# Exploring a minibinder interface with MntR

The target is the bacterial transcriptional regulator MntR.

Target sequence: MYESGEDYLEAILRLQLENGFVRSVDVAHKLAVSRPSVSRAMGLLEKDGYIEFSMGNMIKLTEQGQKVAEDIYGRHKLLTAFLQKITGVPEDQAEENACRVEHDIDPDIVAGISKWMEENGGSADGSAEK

Starting minibinder: GVERMKEKFGEVIREEFEAEGASEEEKREPAAFLLEVVEQSVRQLKRLGPEDPEYERHFERLDRNLKKMIERELEKQLEEIRRRRRRQ

Predicted complex (target, then binder):
Amino acid sequence: MYESGEDYLEAILRLQLENGFVRSVDVAHKLAVSRPSVSRAMGLLEKDGYIEFSMGNMIKLTEQGQKVAEDIYGRHKLLTAFLQKITGVPEDQAEENACRVEHDIDPDIVAGISKWMEENGGSADGSAEK
Amino acid sequence: GVERMKEKFGEVIREEFEAEGASEEEKREPAAFLLEVVEQSVRQLKRLGPEDPEYERHFERLDRNLKKMIERELEKQLEEIRRRRRRQ
């Protein structure tokens, strides 16, 4: 599954955290994509075992879908914080650029960034280290 | 926290259908839907975890949004029950 599938799963997770339930129309609104495109994408995600439809046409993440959504959302948050840390730009600018990168970055690079953030996140501008 | 949220919304849902005098058949599907929405919200908060720095913000946002959604949906479902009774 590539870029668009991950975008959909991340959107579903974020909408669930915000509103408690998600339907295809909510996804279309959040991602600014057409309703037919969302309908096709949801069908593919269901076929591949990432989502299920429940009562009231509510979208639910399967365990597989949840793990993917949590991974991409975690990368989103990490990269946003990282870009803010190293450049000092406002959060919204960092977030927009994190969105551009989060799907194309290798896991080893993400792990390296995460380690660097752990080592430098609380003391990058301070002299006292642990 | 999340267990109290679950209890609170569960009680609201139950009380509203009881006040309408809804039978078990009349309330089964609409109550199940609303309770599932609450359950999914609680599940996501539990997965996020209370040590997450955004936990309190998400909890407060969900509490407000669930209240709004449940109130709107309850009104709609109770009106549908009344409508079906008029046709019987």

Every structure and binding outcome here is a computed prediction, not a measurement.

## The faces of binder helices 2 and 3

Q: What do the binder mutations V37M, in helix 2, and L62Y, in helix 3, do to the starting design?

A: Predicted affinity decreases sharply. M37 keeps valine's contact with target F21 and adds target M58. Leucine 62 lay against target L17 and N19, while tyrosine spreads over L17 to G20 and hydrogen bonds to the backbone of Q16 and L17. However, the binder loses salt bridges to target K60 and E70, so the larger side chains may shift the fit.

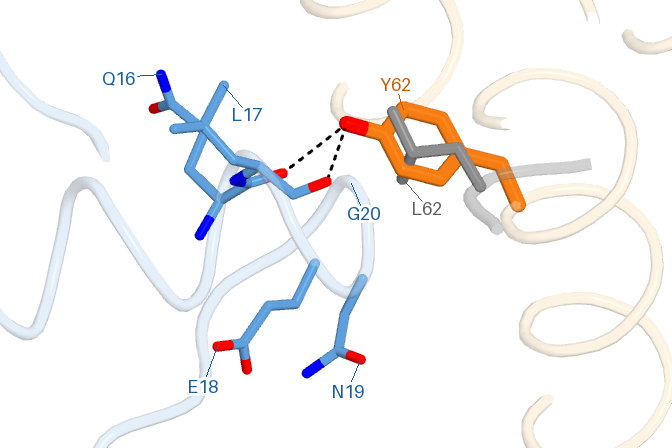
L62Y beside target Q16 to G20, with the old side chain gray, the new one orange and target residues blue. These views use one predicted model apiece and draw its polar contacts as dashes; a bond that most other predictions lack is treated as absent in the text.

Q: The parent sequence, meaning the best so far, is still the starting design. How does it take L62K and L66F in helix 3?

A: The variant ranks far worse and cannot be placed reliably. Lysine puts a charge where leucine met target L17, and phenylalanine adds bulk where binder L66 only grazed target N19 and G20. Either could be responsible.

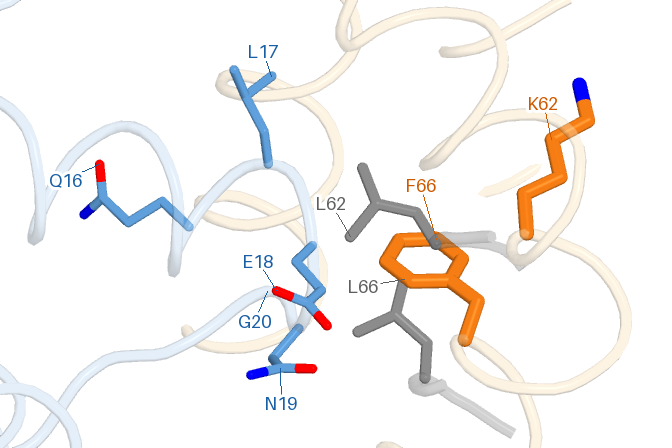
L62K and L66F, overlaid on the parent pose, near target Q16 to G20.

Q: What about F33L and R43M in helix 2?

A: This pair is predicted to impair binding. Binder F33 covered target M55 and G56, whereas leucine reaches only M55. Uncharged M43 gives up arginine's salt bridge to target E63 and finds no lasting partner. New contacts with target L17 and E18 apparently do not compensate.

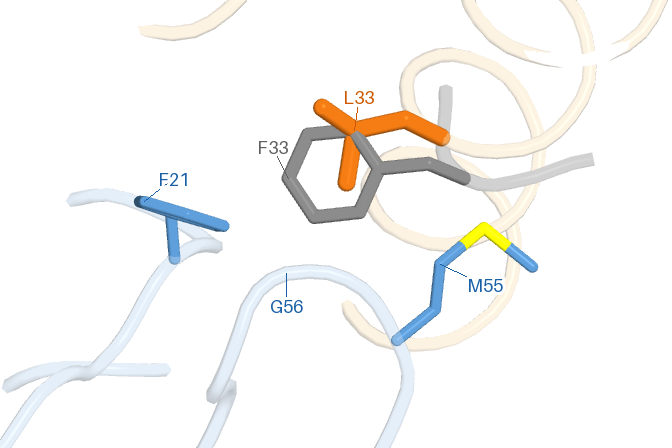
F33L next to target F21, M55 and G56.

Q: Farther along helix 2, what follows from Q44R and R47E?

A: The design is predicted to bind far more weakly, and its position is uncertain. Binder Q44 hydrogen bonded to target Q16 and Q66, and R47 formed salt bridges with target E63 and E70. A glutamate facing those acids would probably be repelled, though R44 may also interfere.

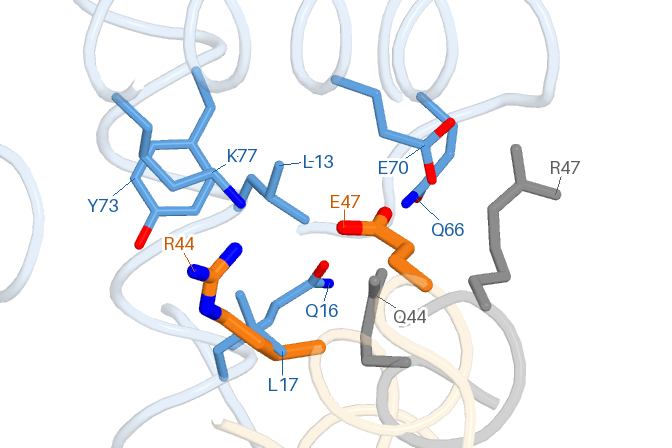
Q44R and R47E, overlaid on the parent pose, with target Q16, Q66 and E70.

Q: How do H58R and M69F, both in helix 3, fare?

A: They rank much worse, with no dependable pose. Binder H58 only brushed target L17 and Y73, while M69 rested on target F21. A rigid ring might fit there less easily than flexible methionine, but the arginine's effect cannot be separated out.

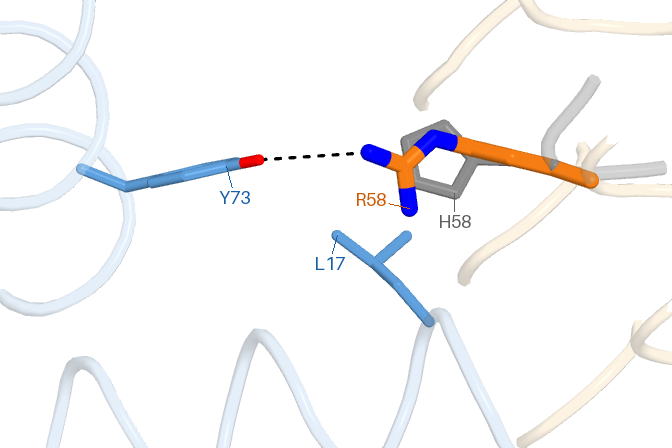
H58R near target L17 and Y73.

Q: What happens with E36D in helix 2 and L62F in helix 3?

A: Predicted affinity decreases greatly, and no clear arrangement emerges. Binder E36 hydrogen bonded to target S54, touched M58 and paired with K60. Aspartate keeps the charge with less reach, while phenylalanine enlarges the side chain facing target L17 and N19.

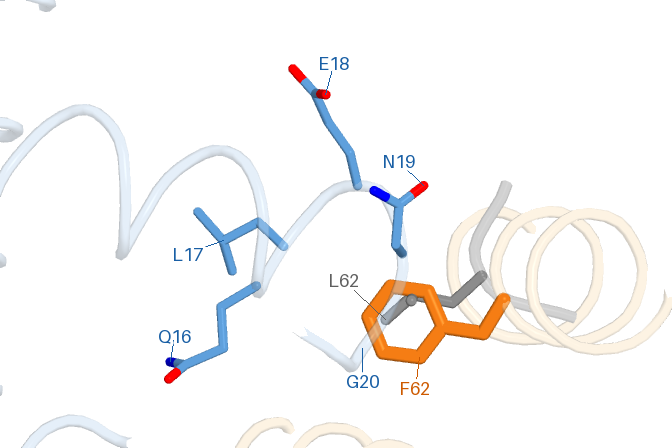
L62F alongside target Q16 to G20.

Q: Suppose helix 2 carries F33E and Q40A?

A: That is predicted to diminish binding severely, leaving the pose unresolved. Glutamate replaces the ring that covered target M55 and G56 with a charge, and alanine is probably too short for glutamine's contact with target K60.

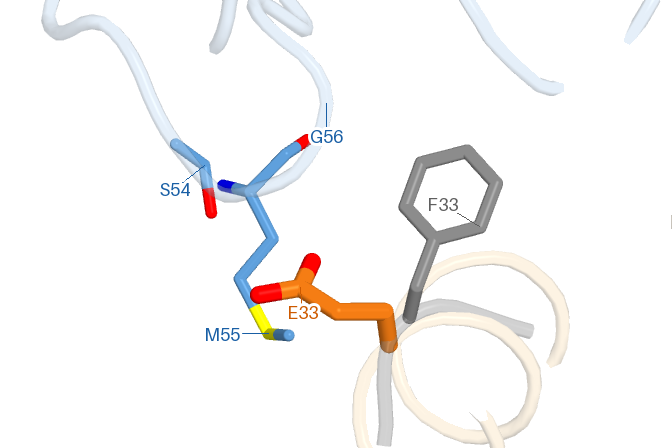
F33E, overlaid on the parent pose, by target S54, M55 and G56.

Q: And Q44E in helix 2 with L66Q in helix 3?

A: The result ranks far worse, without a trustworthy placement. Unlike glutamine, glutamate cannot donate hydrogen bonds, which may matter opposite target Q16 and Q66. Binder position 66 also turns polar beside target N19 and G20.

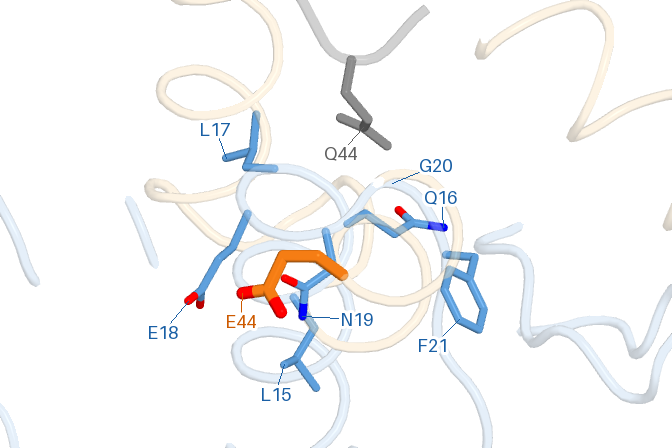
Q44E, overlaid on the parent pose, near target L15 to F21.

Q: What comes of R47Y in helix 2 and L62D in helix 3?

A: Binding is predicted to be much weaker, and the model does not settle on a pose. Tyrosine cannot supply arginine's salt bridges to target E63 and E70, and aspartate is a poor chemical match for target L17.

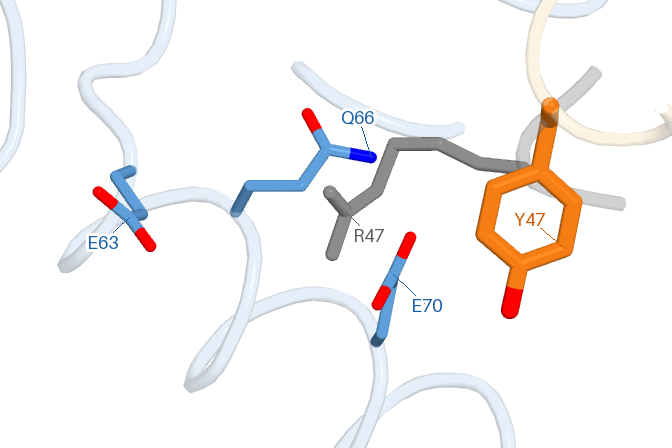
R47Y facing target E63, Q66 and E70.

## Around the target's G20 loop

Q: In the middle of helix 2, what do Q40Y and S41A do?

A: They are predicted to improve binding, and this variant becomes the parent sequence. Glutamine 40 lay against target K60. Tyrosine keeps that contact, adds target Q16 and hydrogen bonds to the backbone of target L61. Alanine nestles against target G20, which serine only skimmed. Elsewhere, binder R61 gains a salt bridge to target E18, although Q44 loses its hydrogen bond to target Q16. The mutations share the credit.

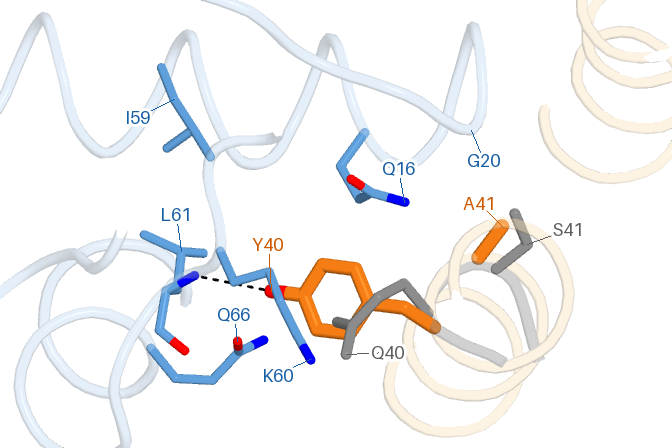
Q40Y and S41A with target Q16, G20, K60 and L61.

Q: With Y40 and A41 in place, what is the effect of A41T and L62M?

A: The design ranks far worse. Threonine still meets target G20, and methionine contacts target L17, N19 and G20, which leucine now only brushes. Yet binder Q44 loses its hydrogen bond to target Q66, and R47 its salt bridge to target E70. As in the first step, added bulk near this loop may disturb the rest of the interface.

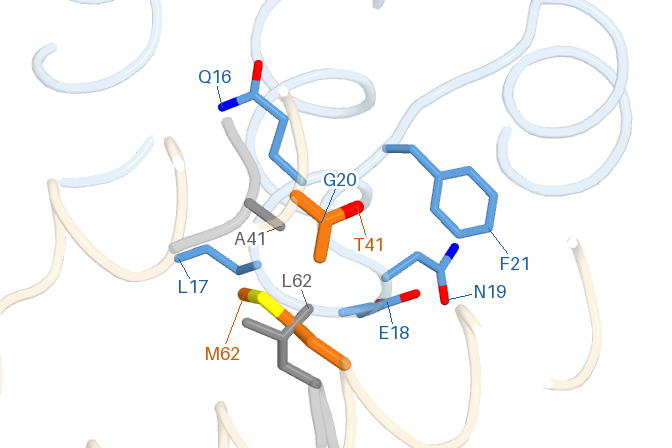
L62M and A41T around target Q16 to F21.

Q: What if helix 3 takes L62D and E73W?

A: A steep decrease in affinity is predicted, with no reliable pose. Aspartate brings a negative charge near target E18, where leucine made only light contact. Binder E73 had no persistent target partner, so contacts say little about the tryptophan.

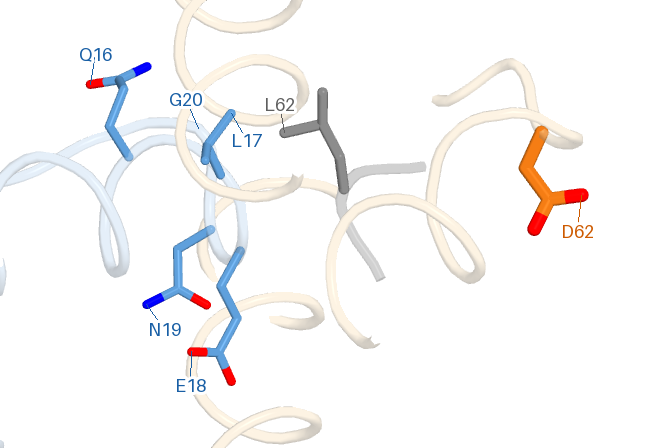
L62D, overlaid on the parent pose, beside target Q16 to G20.

## The M55 and Y73 edges

Q: How does the parent sequence respond to E29Q and L45F in helix 2?

A: The pair is predicted to impair binding heavily, and the placement becomes doubtful. Binder E29 scarcely reached target M55, and L45 only skirted target L17. Such faint contacts do not explain the result.

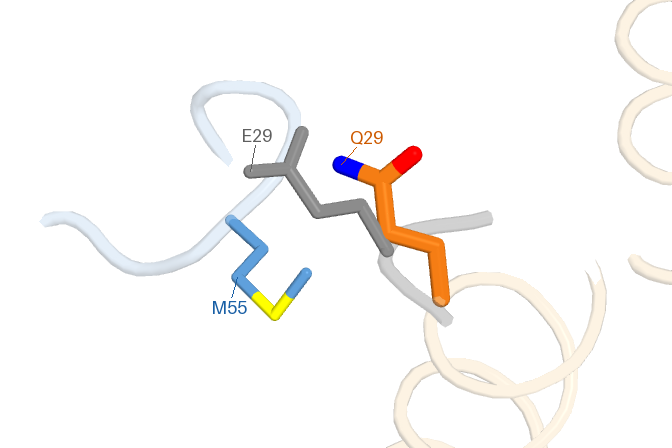
E29Q, overlaid on the parent pose, near target M55.

Q: What about E29I together with F33A?

A: This ranks much worse, with no convincing pose. In this parent, binder F33 touches target F21, M55 and G56. Alanine removes the ring, and isoleucine at the outlying position 29 seems unable to stand in for it.

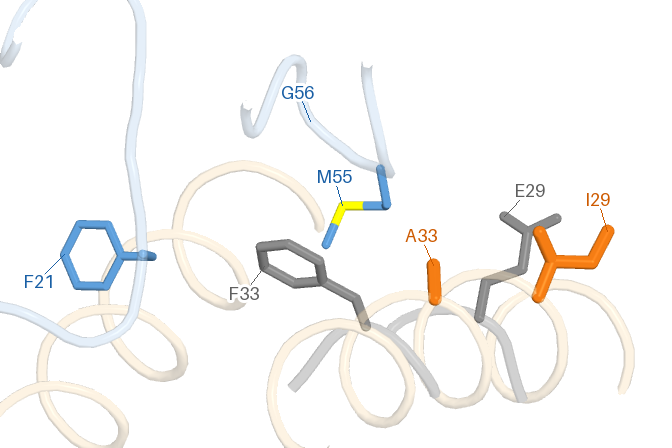
F33A and E29I with target F21, M55 and G56.

Q: What do A41S, a return to serine, and H58R do?

A: They are predicted to diminish binding greatly. Serine stays against target G20 and adds hydrogen bonds to its backbone and to target Q16. Binder H58 in this parent rests on target L17 and hydrogen bonds to Y73, and arginine keeps only the hydrogen bond. Salt bridges to target K77 and E18 also vanish, perhaps outweighing the serine's new bonds.

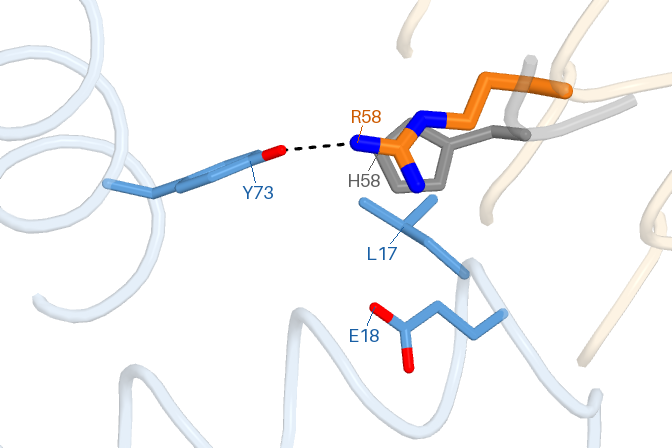
H58R among target L17, E18 and Y73.

Q: And E36D combined with H58Y?

A: This variant is predicted to bind more tightly, and it becomes the parent sequence. Tyrosine keeps histidine's hydrogen bond to target Y73 and lies against L17, E18 and Y73, suggesting that a broader ring suits this surface. Aspartate retains the salt bridge to target K60 and trades S54 and M58 for M55. Binder L48 now meets target L17, and L62 gains a backbone hydrogen bond with target E18. E36D also appeared in the much lower-ranked variant with L62F, so its own contribution is unclear.

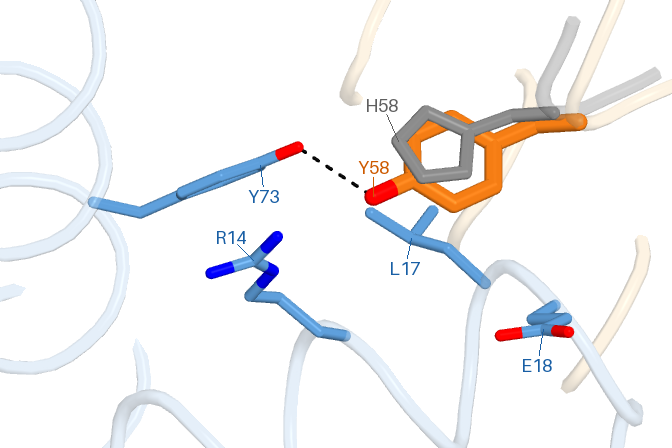
H58Y with target R14, L17, E18 and Y73.

## The surfaces at K60 and L17

Q: The parent sequence now has D36, Y40, A41 and Y58. What follows from Y40N, with Q77H in helix 3?

A: Predicted affinity decreases. Asparagine still touches target K60 and hydrogen bonds to Q16, but it loses the ring's packing on Q16 and the bond to target L61's backbone. Binder position 77 stays off the target before and after, making position 40 the likelier cause.

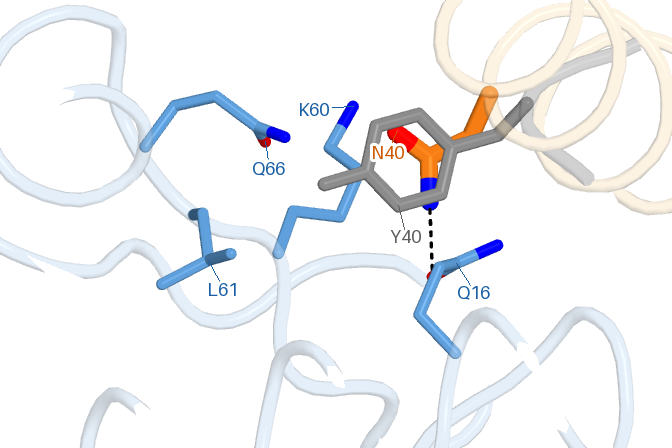
Y40N near target Q16, K60, L61 and Q66.

Q: How do Y58E and L66Y in helix 3 compare with the parent sequence?

A: They rank far worse, and the pose cannot be pinned down. Glutamate removes the ring spanning target L17, E18 and Y73 and may be repelled by E18. Tyrosine could also crowd the spot where binder L66 rests on target G20.

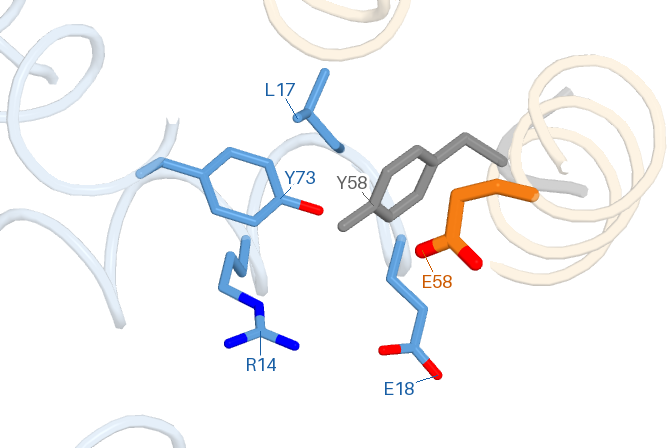
Y58E, overlaid on the parent pose, by target R14, L17, E18 and Y73.

Q: What is the outcome of Y40F in helix 2 with R61A in helix 3?

A: The design is predicted to bind more weakly. Phenylalanine preserves the contacts with target Q16 and K60 but lacks the hydroxyl that bonded to target L61's backbone. Alanine still touches target E18, without the salt bridge. Either polar interaction could account for the difference.

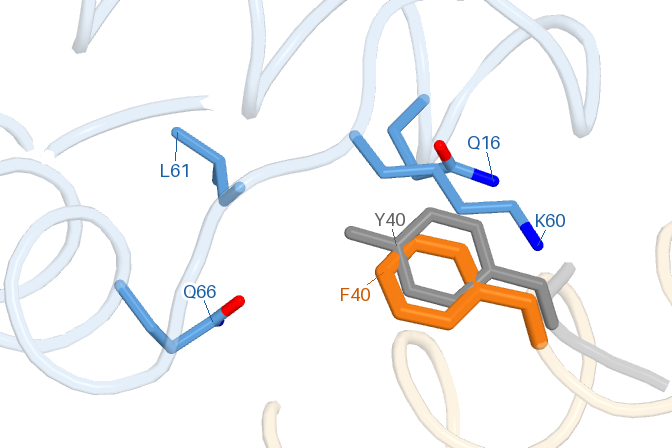
Y40F beside target Q16, K60, L61 and Q66.

## The whole interface

The best design overall carries E36D, Q40Y, S41A and H58Y. It ranks far better than the starting design, and its interface is predicted with confidence.

Final sequence: GVERMKEKFGEVIREEFEAEGASEEEKREPAAFLLDVVEYAVRQLKRLGPEDPEYERYFERLDRNLKKMIERELEKQLEEIRRRRRRQ

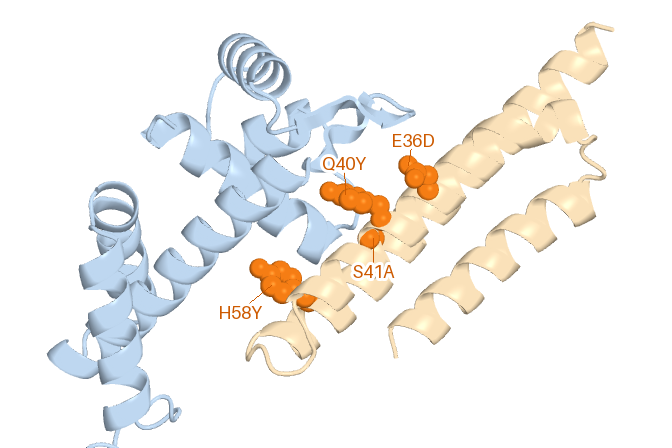
The final complex, with the target pale blue, the binder pale orange and side chains that differ from the start as orange spheres.

What does MntR want from a binder? Mutations came in pairs, so preferences at single positions are inferences. On binder helix 2, the predictions favor an aromatic ring at 33 over target M55 and G56, an acid at 36 for target K60, and a tyrosine at 40 that lies against target Q16 and K60 and bonds to the L61 backbone. They also favor a small alanine at 41 against target G20, glutamine at 44 for target Q66, and arginine at 47 for target E63 and E70.

On helix 3, they favor tyrosine at 58 across target L17, E18 and Y73, and arginine at 61 for target E18. Leucines at 62 and 66, N65 and M69 complete the contact with target E18 to F21.

The predictions argue against removing the rings at 33, 40 and 58, putting acids opposite the target's glutamates, and adding bulk or charge at 62, where every replacement belongs to a far lower-ranked variant. Extra local contacts are not favored when they come at the cost of salt bridges elsewhere.